Engineer: An arginine sits beside a tyrosine on a loop of our target, primosomal replication protein N from a Gammaproteobacteria bacterium, and both chains of an antibody Fv reach it.

The target is: MVVNPGNGGQPDNQLVLTGQLLKSAEVRTTPAGIPIARFVIAHQSRRSEAGQVRDVECRMSVVASGQALSAAVRQQPPGTWLKVTGFLSRAGYRAPDLRVALHALKIETVEIPVE

The starting antibody is: VH: QVQLPESGPRLVKPSETLSLTCSVSGESVSSKKALWTWIRQHPGKGLEWIGNIDGSGITYYSPSLKTRLTISIDTSKNQFYLRLNSATAADTAVYYCARFVSTQDEILLDEKVEEVWGQGTTVTVSS VL: DIVMTQSPLSLPVTPGEPASISCRSSQSLLFQPDKQALDWYLQKPGQSPQLLIYLASNRASGVPDRFSGSGSGTYFTLKISRVEAEDVGVYYCMQALQKPETFGQGTKVEIK

Predicted starting complex, target first:
Amino acid sequence: MVVNPGNGGQPDNQLVLTGQLLKSAEVRTTPAGIPIARFVIAHQSRRSEAGQVRDVECRMSVVASGQALSAAVRQQPPGTWLKVTGFLSRAGYRAPDLRVALHALKIETVEIPVE
Amino acid sequence: QVQLPESGPRLVKPSETLSLTCSVSGESVSSKKALWTWIRQHPGKGLEWIGNIDGSGITYYSPSLKTRLTISIDTSKNQFYLRLNSATAADTAVYYCARFVSTQDEILLDEKVEEVWGQGTTVTVSS
Amino acid sequence: DIVMTQSPLSLPVTPGEPASISCRSSQSLLFQPDKQALDWYLQKPGQSPQLLIYLASNRASGVPDRFSGSGSGTYFTLKISRVEAEDVGVYYCMQALQKPETFGQGTKVEIK
């Protein structure tokens, strides 16, 4: 029984995903003056699943709230590799799909090695 | 254009089942975008959400009605249905079917919301 | 269930003047840092409800810009900058944060 002290005893909800920025982040400001950056990262990797190796790809919508997180992505050109650490939250509004977005707690620019 | 006429008996006796049909034209009820919804409006009261069904058949029901309520779809007839068992006078209302769609721009995450409502049908529950 | 409380319940108006309707929810309607799951509807006499405002502040297609919505958390306002005779009817707020979606009691707007 392990509880992450930084989460205040809440159930686990953590995602780390690395991908390329598809388009320059869109930044809006809440009525309280808080900047919110929205962007999509395109992930590609190779994974073993049930004994089968396959290419894995997905696109993930990311929400980066606050001055520091939004600034980390605001000036990044499309194609920049970003490692995003955060939690998943509902993105859908009155819709049947189970769409989620990754709400960032940390954003890092990373270099992806050529093999 | 999507249209949603409601149909069914306008008079229901107490303890009997209230049954309504929403006929959908202009889009398939199997749509992955739409929530096919029933809402009612009581005399002298406001709107009450009843429940919905998506194109794959997953339902959500109002807790106050759940034990009496069934919502279903028929893809061959392109219709969805309301069935409310054990009707009482409290079920007297105008019943609307509606199509709710909310889609999101994949990159900008802006929502686009579309709604279509039927014209409504009055159902009276009385002896 | 999230309880939605509207004020006022009756609002006599004079054409050409502003009008304001408030809506309070029993809990926050925030589902993203900048998105409030609050919609406004107008039901004109003899008609089905129609969407006016979604996500607290976005006008639905075809809705005149004299309608505006604002608010966050638990308190929301619909404003009509200059009321026209065609704006009469019953206005409802609705929360769409969680099932079941719930409506306010309605505000009847009529010409005095």

Analyst: That is Arg94, which forms salt bridges with H:Glu115 and L:Asp39. H: and L: mark the heavy and light chains, each numbered sequentially; target residues have no prefix. All structures and mutation effects here are inferred from computer predictions, not measured.

Engineer: What comes of asparagine in place of H:Ser102, tyrosine in place of H:Glu115, arginine in place of L:Lys35 and phenylalanine in place of L:Leu55?

Analyst: The round is predicted to be strongly deleterious. No reliable complex emerges, though losing the acid that pairs with Arg94 is a plausible cause.

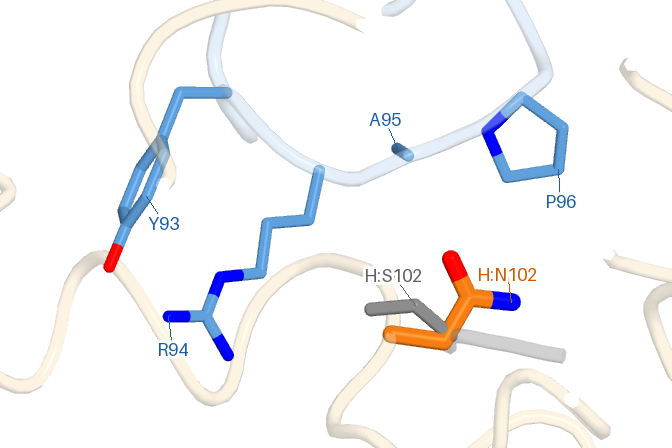
Asparagine (orange) in place of H:Ser102 (gray), with target residues Tyr93 through Pro96 (blue). Only one of the repeated predictions is pictured each time, with dashes for its possible hydrogen bonds; a bond that most other predictions lack is treated as absent in the text.

Engineer: And phenylalanine in place of H:Lys33, glutamine in place of H:Leu109, histidine in place of H:Val113 and isoleucine in place of L:Asp39?

Analyst: Also predicted to be strongly deleterious, with the antibody's placement uncertain. Isoleucine cannot reproduce the aspartate's hydrogen bond to Tyr93 or its salt bridge with Arg94.

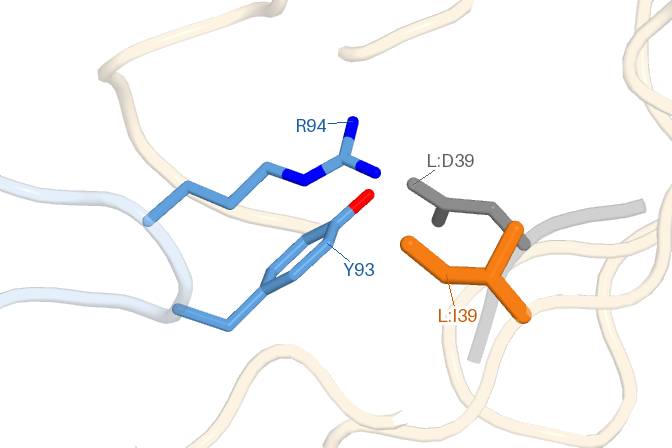
Isoleucine in place of L:Asp39, beside Tyr93 and Arg94.

Engineer: How about glutamine in place of H:Lys32, proline in place of H:Asp110, tryptophan in place of L:Asp39 and tyrosine in place of L:Leu55?

Analyst: The prediction is severely deleterious, with no trustworthy structure. The acids that meet Arg28 and Arg94 are removed, which may explain it.

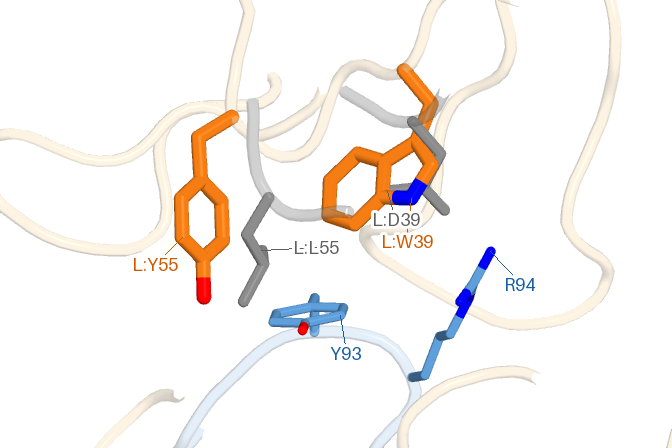
Tryptophan in place of L:Asp39 and tyrosine in place of L:Leu55, near Tyr93 and Arg94.

Engineer: Phenylalanine in place of H:Leu35, tyrosine in place of H:Leu109, aspartate in place of L:Gln32 and tryptophan in place of L:Asp34?

Analyst: A large deleterious effect is predicted, and the new contacts are unresolved. The original H:Leu109, L:Gln32 and L:Asp34 all engage Arg38, so that patch is probably disrupted.

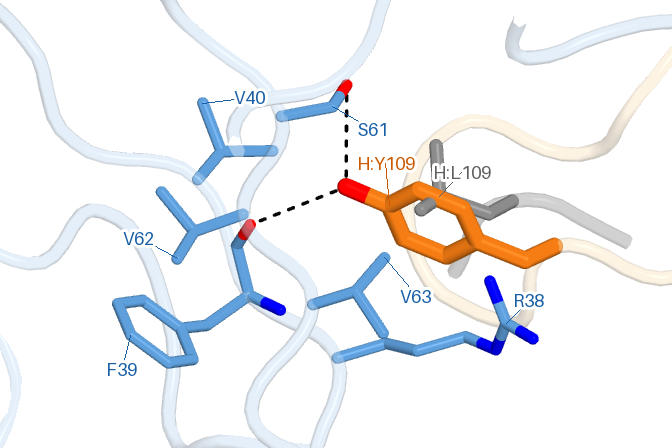
Tyrosine in place of H:Leu109, with Arg38, Val40 and Ser61.

Engineer: Consider isoleucine in place of H:Val113, glutamate in place of L:Asp34, methionine in place of L:Leu38 and lysine in place of L:Ala96.

Analyst: That is predicted to be strongly deleterious, so the start remains the working design. The pose is unreliable, but lysine might crowd Tyr93 and repel Arg94, both of which the small alanine touches.

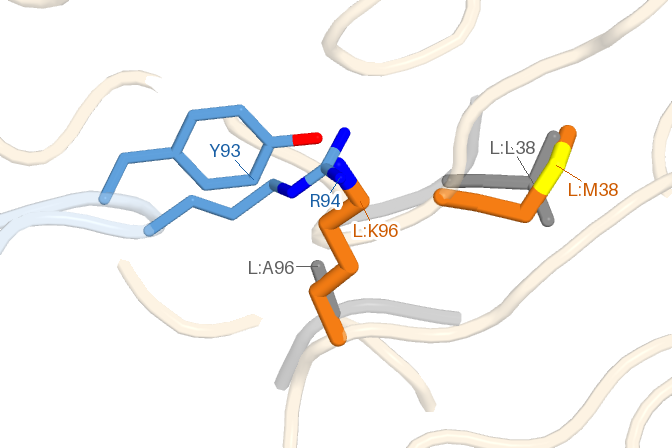
Lysine in place of L:Ala96 and methionine in place of L:Leu38, laid onto the earlier design's pose near Tyr93 and Arg94.

Engineer: What about leucine in place of H:Ile107 and phenylalanine in place of H:Leu109?

Analyst: This pair is predicted to be beneficial and enters the working design. In CDR-H3, position 107 moves from Lys23 onto Glu26, Arg38 and Phe39. The phenylalanine keeps Arg38 and trades Ser61 for Glu26, Arg28 and Ile36. Broader packing across these strands, including the arginines' long stems, probably helps. H:Glu106 also gains a salt bridge with Lys23.

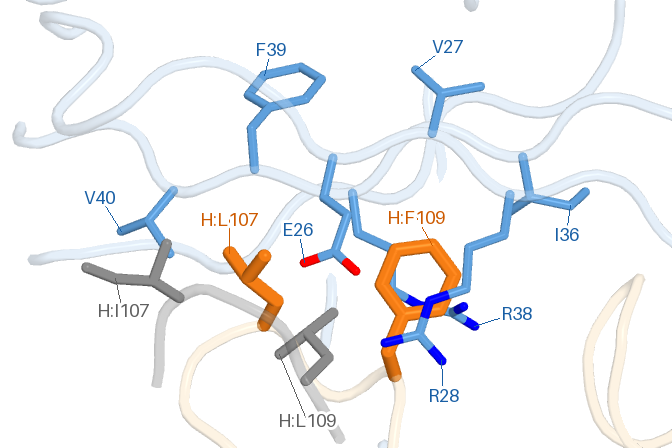
Leucine in place of H:Ile107 and phenylalanine in place of H:Leu109, with Glu26, Arg28, Ile36 and Arg38.

Engineer: And methionine in place of H:Phe100, isoleucine in place of H:Ser102, methionine in place of H:Gln104 and valine in place of H:Leu107?

Analyst: They are predicted to be deleterious. Isoleucine reaches Tyr93 and Arg94, but H:Met100 loses Tyr93, H:Met104 gives up the hydrogen bond to Ala91's backbone, and the shorter valine only grazes the strands.

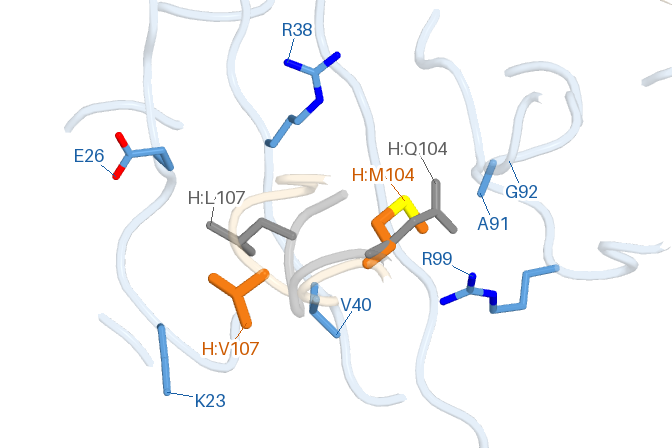
Valine in place of H:Leu107 and methionine in place of H:Gln104, with Lys23, Arg38 and Ala91.

Engineer: Tryptophan in place of H:Phe100 and tyrosine in place of L:Leu55?

Analyst: Deleterious, by prediction. The tyrosine adds a backbone hydrogen bond with Tyr93, but tryptophan retains only Arg94 and the Lys23 salt bridge disappears, perhaps outweighing that gain.

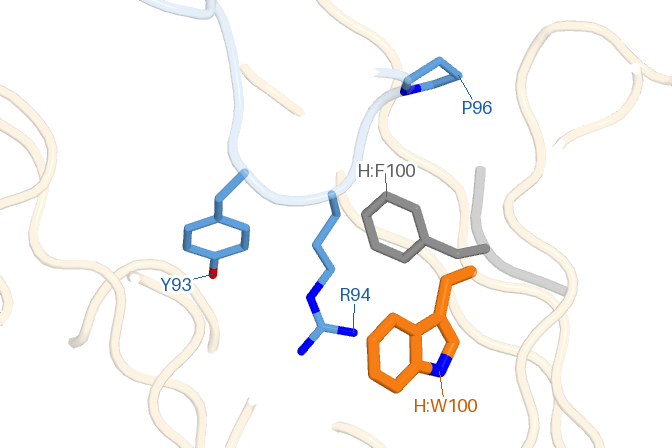
Tryptophan in place of H:Phe100, near Tyr93, Arg94 and Pro96.

Engineer: Take tryptophan in place of H:Lys32, glutamate in place of H:Asp110, tryptophan in place of L:Leu55 and glutamate in place of L:Leu97.

Analyst: The predicted effect is strongly deleterious. The Arg28 salt bridge survives, but L:Glu97 loses the backbone hydrogen bond to Arg90. L:Trp55 spreads across Gly92 and Tyr93, possibly displacing H:Phe100, which leaves Tyr93.

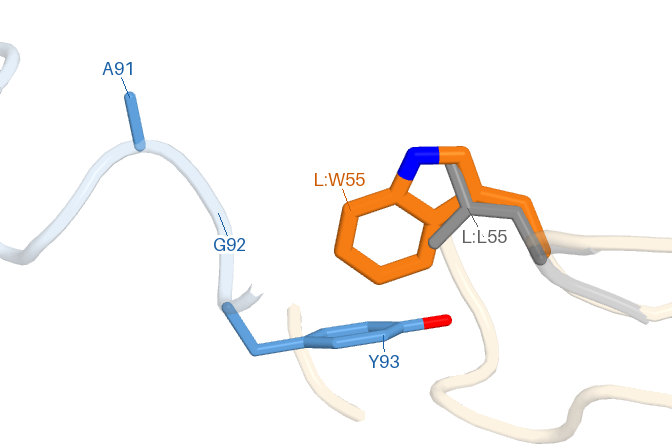
Tryptophan in place of L:Leu55, beside Ala91, Gly92 and Tyr93.

Engineer: What of asparagine in place of H:Val113, tyrosine in place of L:Phe31, methionine in place of L:Tyr54 and glutamine in place of L:Leu55?

Analyst: This round is predicted to be highly deleterious and yields no dependable geometry. Every mutated residue borders Tyr93, whose ring may prefer less polar neighbours.

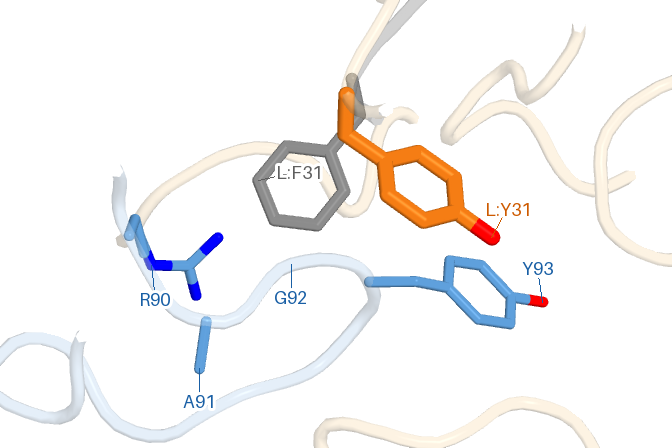
Tyrosine in place of L:Phe31, alongside Arg90 through Tyr93.

Engineer: Leucine in place of H:Val113, glycine in place of L:Pro33, histidine in place of L:Tyr54 and tyrosine in place of L:Leu97?

Analyst: Strongly deleterious in the prediction. Glycine gives up proline's contact with Ser65 and may loosen CDR-L1. H:Leu113 reaches Arg94, while H:Phe100 loses both Tyr93 and Arg94.

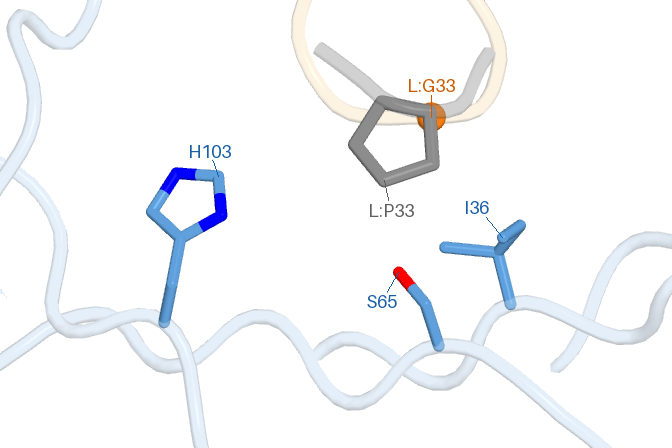
Glycine in place of L:Pro33, with Ile36, Ser65 and His103.

Engineer: How about leucine in place of H:Phe100, isoleucine in place of H:Ser102, glycine in place of L:Ala96 and tyrosine in place of L:Lys99?

Analyst: These are predicted to be beneficial and are carried forward. Leucine stays against Arg94, while isoleucine takes over the contact with Tyr93. In CDR-L3, glycine exchanges alanine's contacts for a backbone-to-backbone hydrogen bond with Arg94, and tyrosine brushes that loop. L:Glu101 gains a salt bridge with Arg94, perhaps because smaller neighbours let the arginine settle.

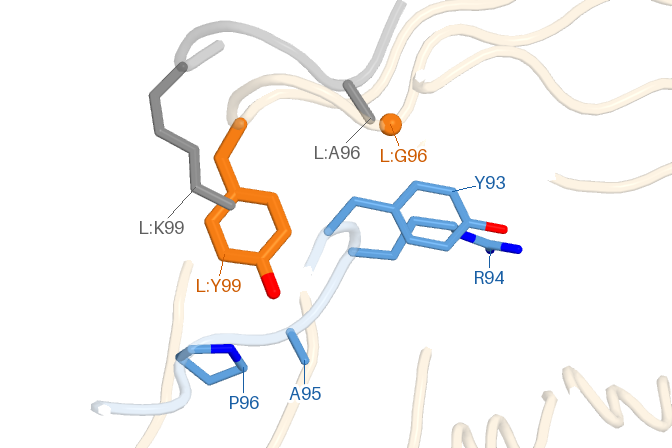
Glycine in place of L:Ala96 and tyrosine in place of L:Lys99, near Tyr93 through Pro96.

Engineer: And glycine in place of H:Leu108, aspartate in place of L:Pro33, serine in place of L:Asp39 and tyrosine in place of L:Leu55?

Analyst: A sharply deleterious result is predicted. L:Asp33 pairs with Arg38 but abandons Val63, Ser65 and His103. Serine still hydrogen-bonds to Tyr93 but lacks the charge for Arg94, and glycine loses Ser61.

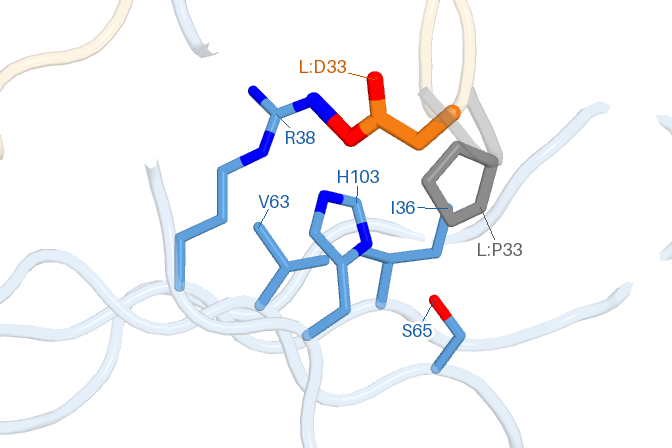
Aspartate in place of L:Pro33, with Ile36, Arg38, Val63, Ser65 and His103.

Engineer: Serine in place of H:Asp54, lysine in place of H:Tyr60, glutamate in place of H:Asp110 and arginine in place of L:Gln98?

Analyst: Predicted to be beneficial, these join the working design. The longer glutamate keeps the Arg28 salt bridge and now also lies against that residue. Lysine preserves the Pro96 contact, while serine and arginine make no lasting contact. The same glutamate appears in an earlier deleterious round, so credit is uncertain.

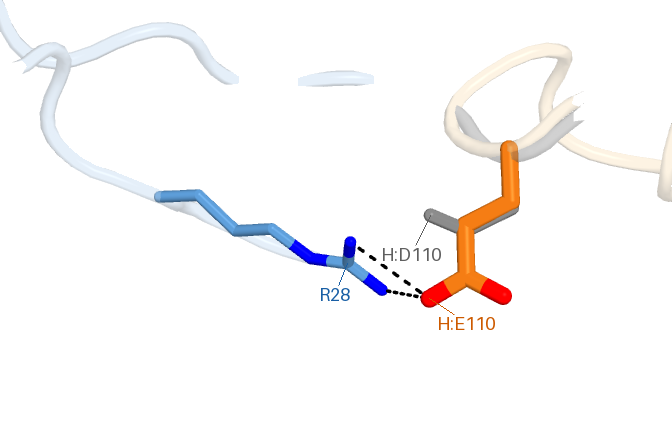
Glutamate in place of H:Asp110, beside Arg28.

Engineer: What about methionine in place of H:Leu35, tryptophan in place of H:Glu115, tryptophan in place of L:Phe31 and aspartate in place of L:Met94?

Analyst: Together they are predicted to be strongly deleterious. L:Trp31 covers the same residues as before, but methionine loses Pro96. L:Asp94 forms a salt bridge with Arg94, apparently without making up for the one lost with H:Glu115.

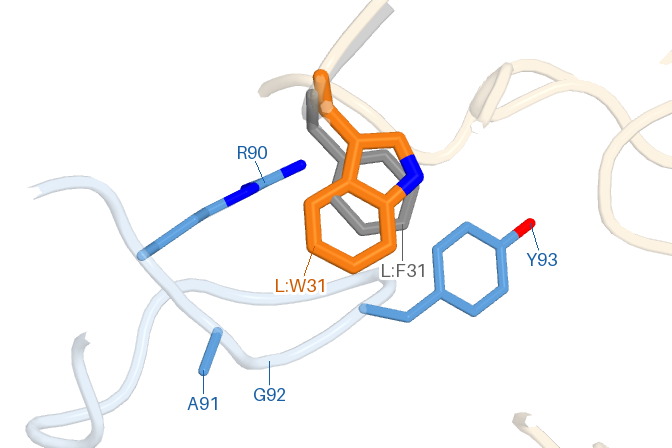
Tryptophan in place of L:Phe31, alongside Arg90 through Tyr93.

Engineer: Which design comes out best?

Analyst: The one combining the three beneficial rounds, predicted to be far better than the start, with a confidently modelled interface: VH: QVQLPESGPRLVKPSETLSLTCSVSGESVSSKKALWTWIRQHPGKGLEWIGNISGSGITKYSPSLKTRLTISIDTSKNQFYLRLNSATAADTAVYYCARLVITQDELLFEEKVEEVWGQGTTVTVSS VL: DIVMTQSPLSLPVTPGEPASISCRSSQSLLFQPDKQALDWYLQKPGQSPQLLIYLASNRASGVPDRFSGSGSGTYFTLKISRVEAEDVGVYYCMQGLRYPETFGQGTKVEIK

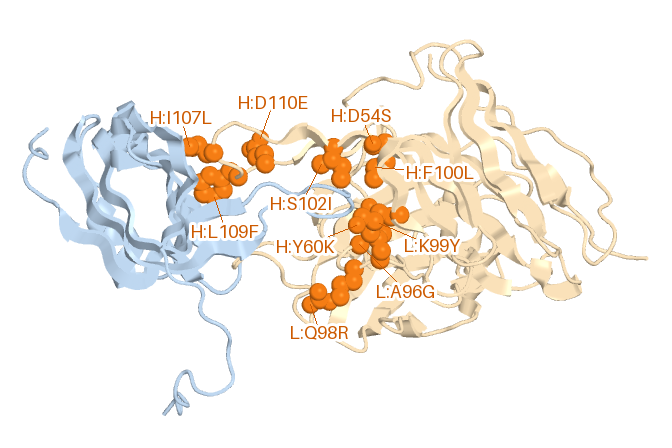
The final complex, with the target pale blue, the antibody pale orange and the mutated side chains as orange spheres.

Engineer: So what does this target want?

Analyst: The predictions favor acids around Arg94, at H:Glu115, L:Asp39 and L:Glu101, with H:Leu100 and a small L:Gly96 alongside. Tyr93 suits nonpolar neighbours: H:Ile102, H:Val113, L:Phe31 and L:Leu55. The strands suit hydrophobic packing from H:Leu107, H:Phe109 and L:Pro33, with H:Glu106, H:Glu110 and L:Asp34 meeting Lys23, Arg28 and Arg38 respectively.

The predictions argue against removing the acids at Arg94, replacing L:Pro33, or putting aromatic or polar side chains in place of L:Leu55. Since no round isolates a mutation, each preference remains an inference.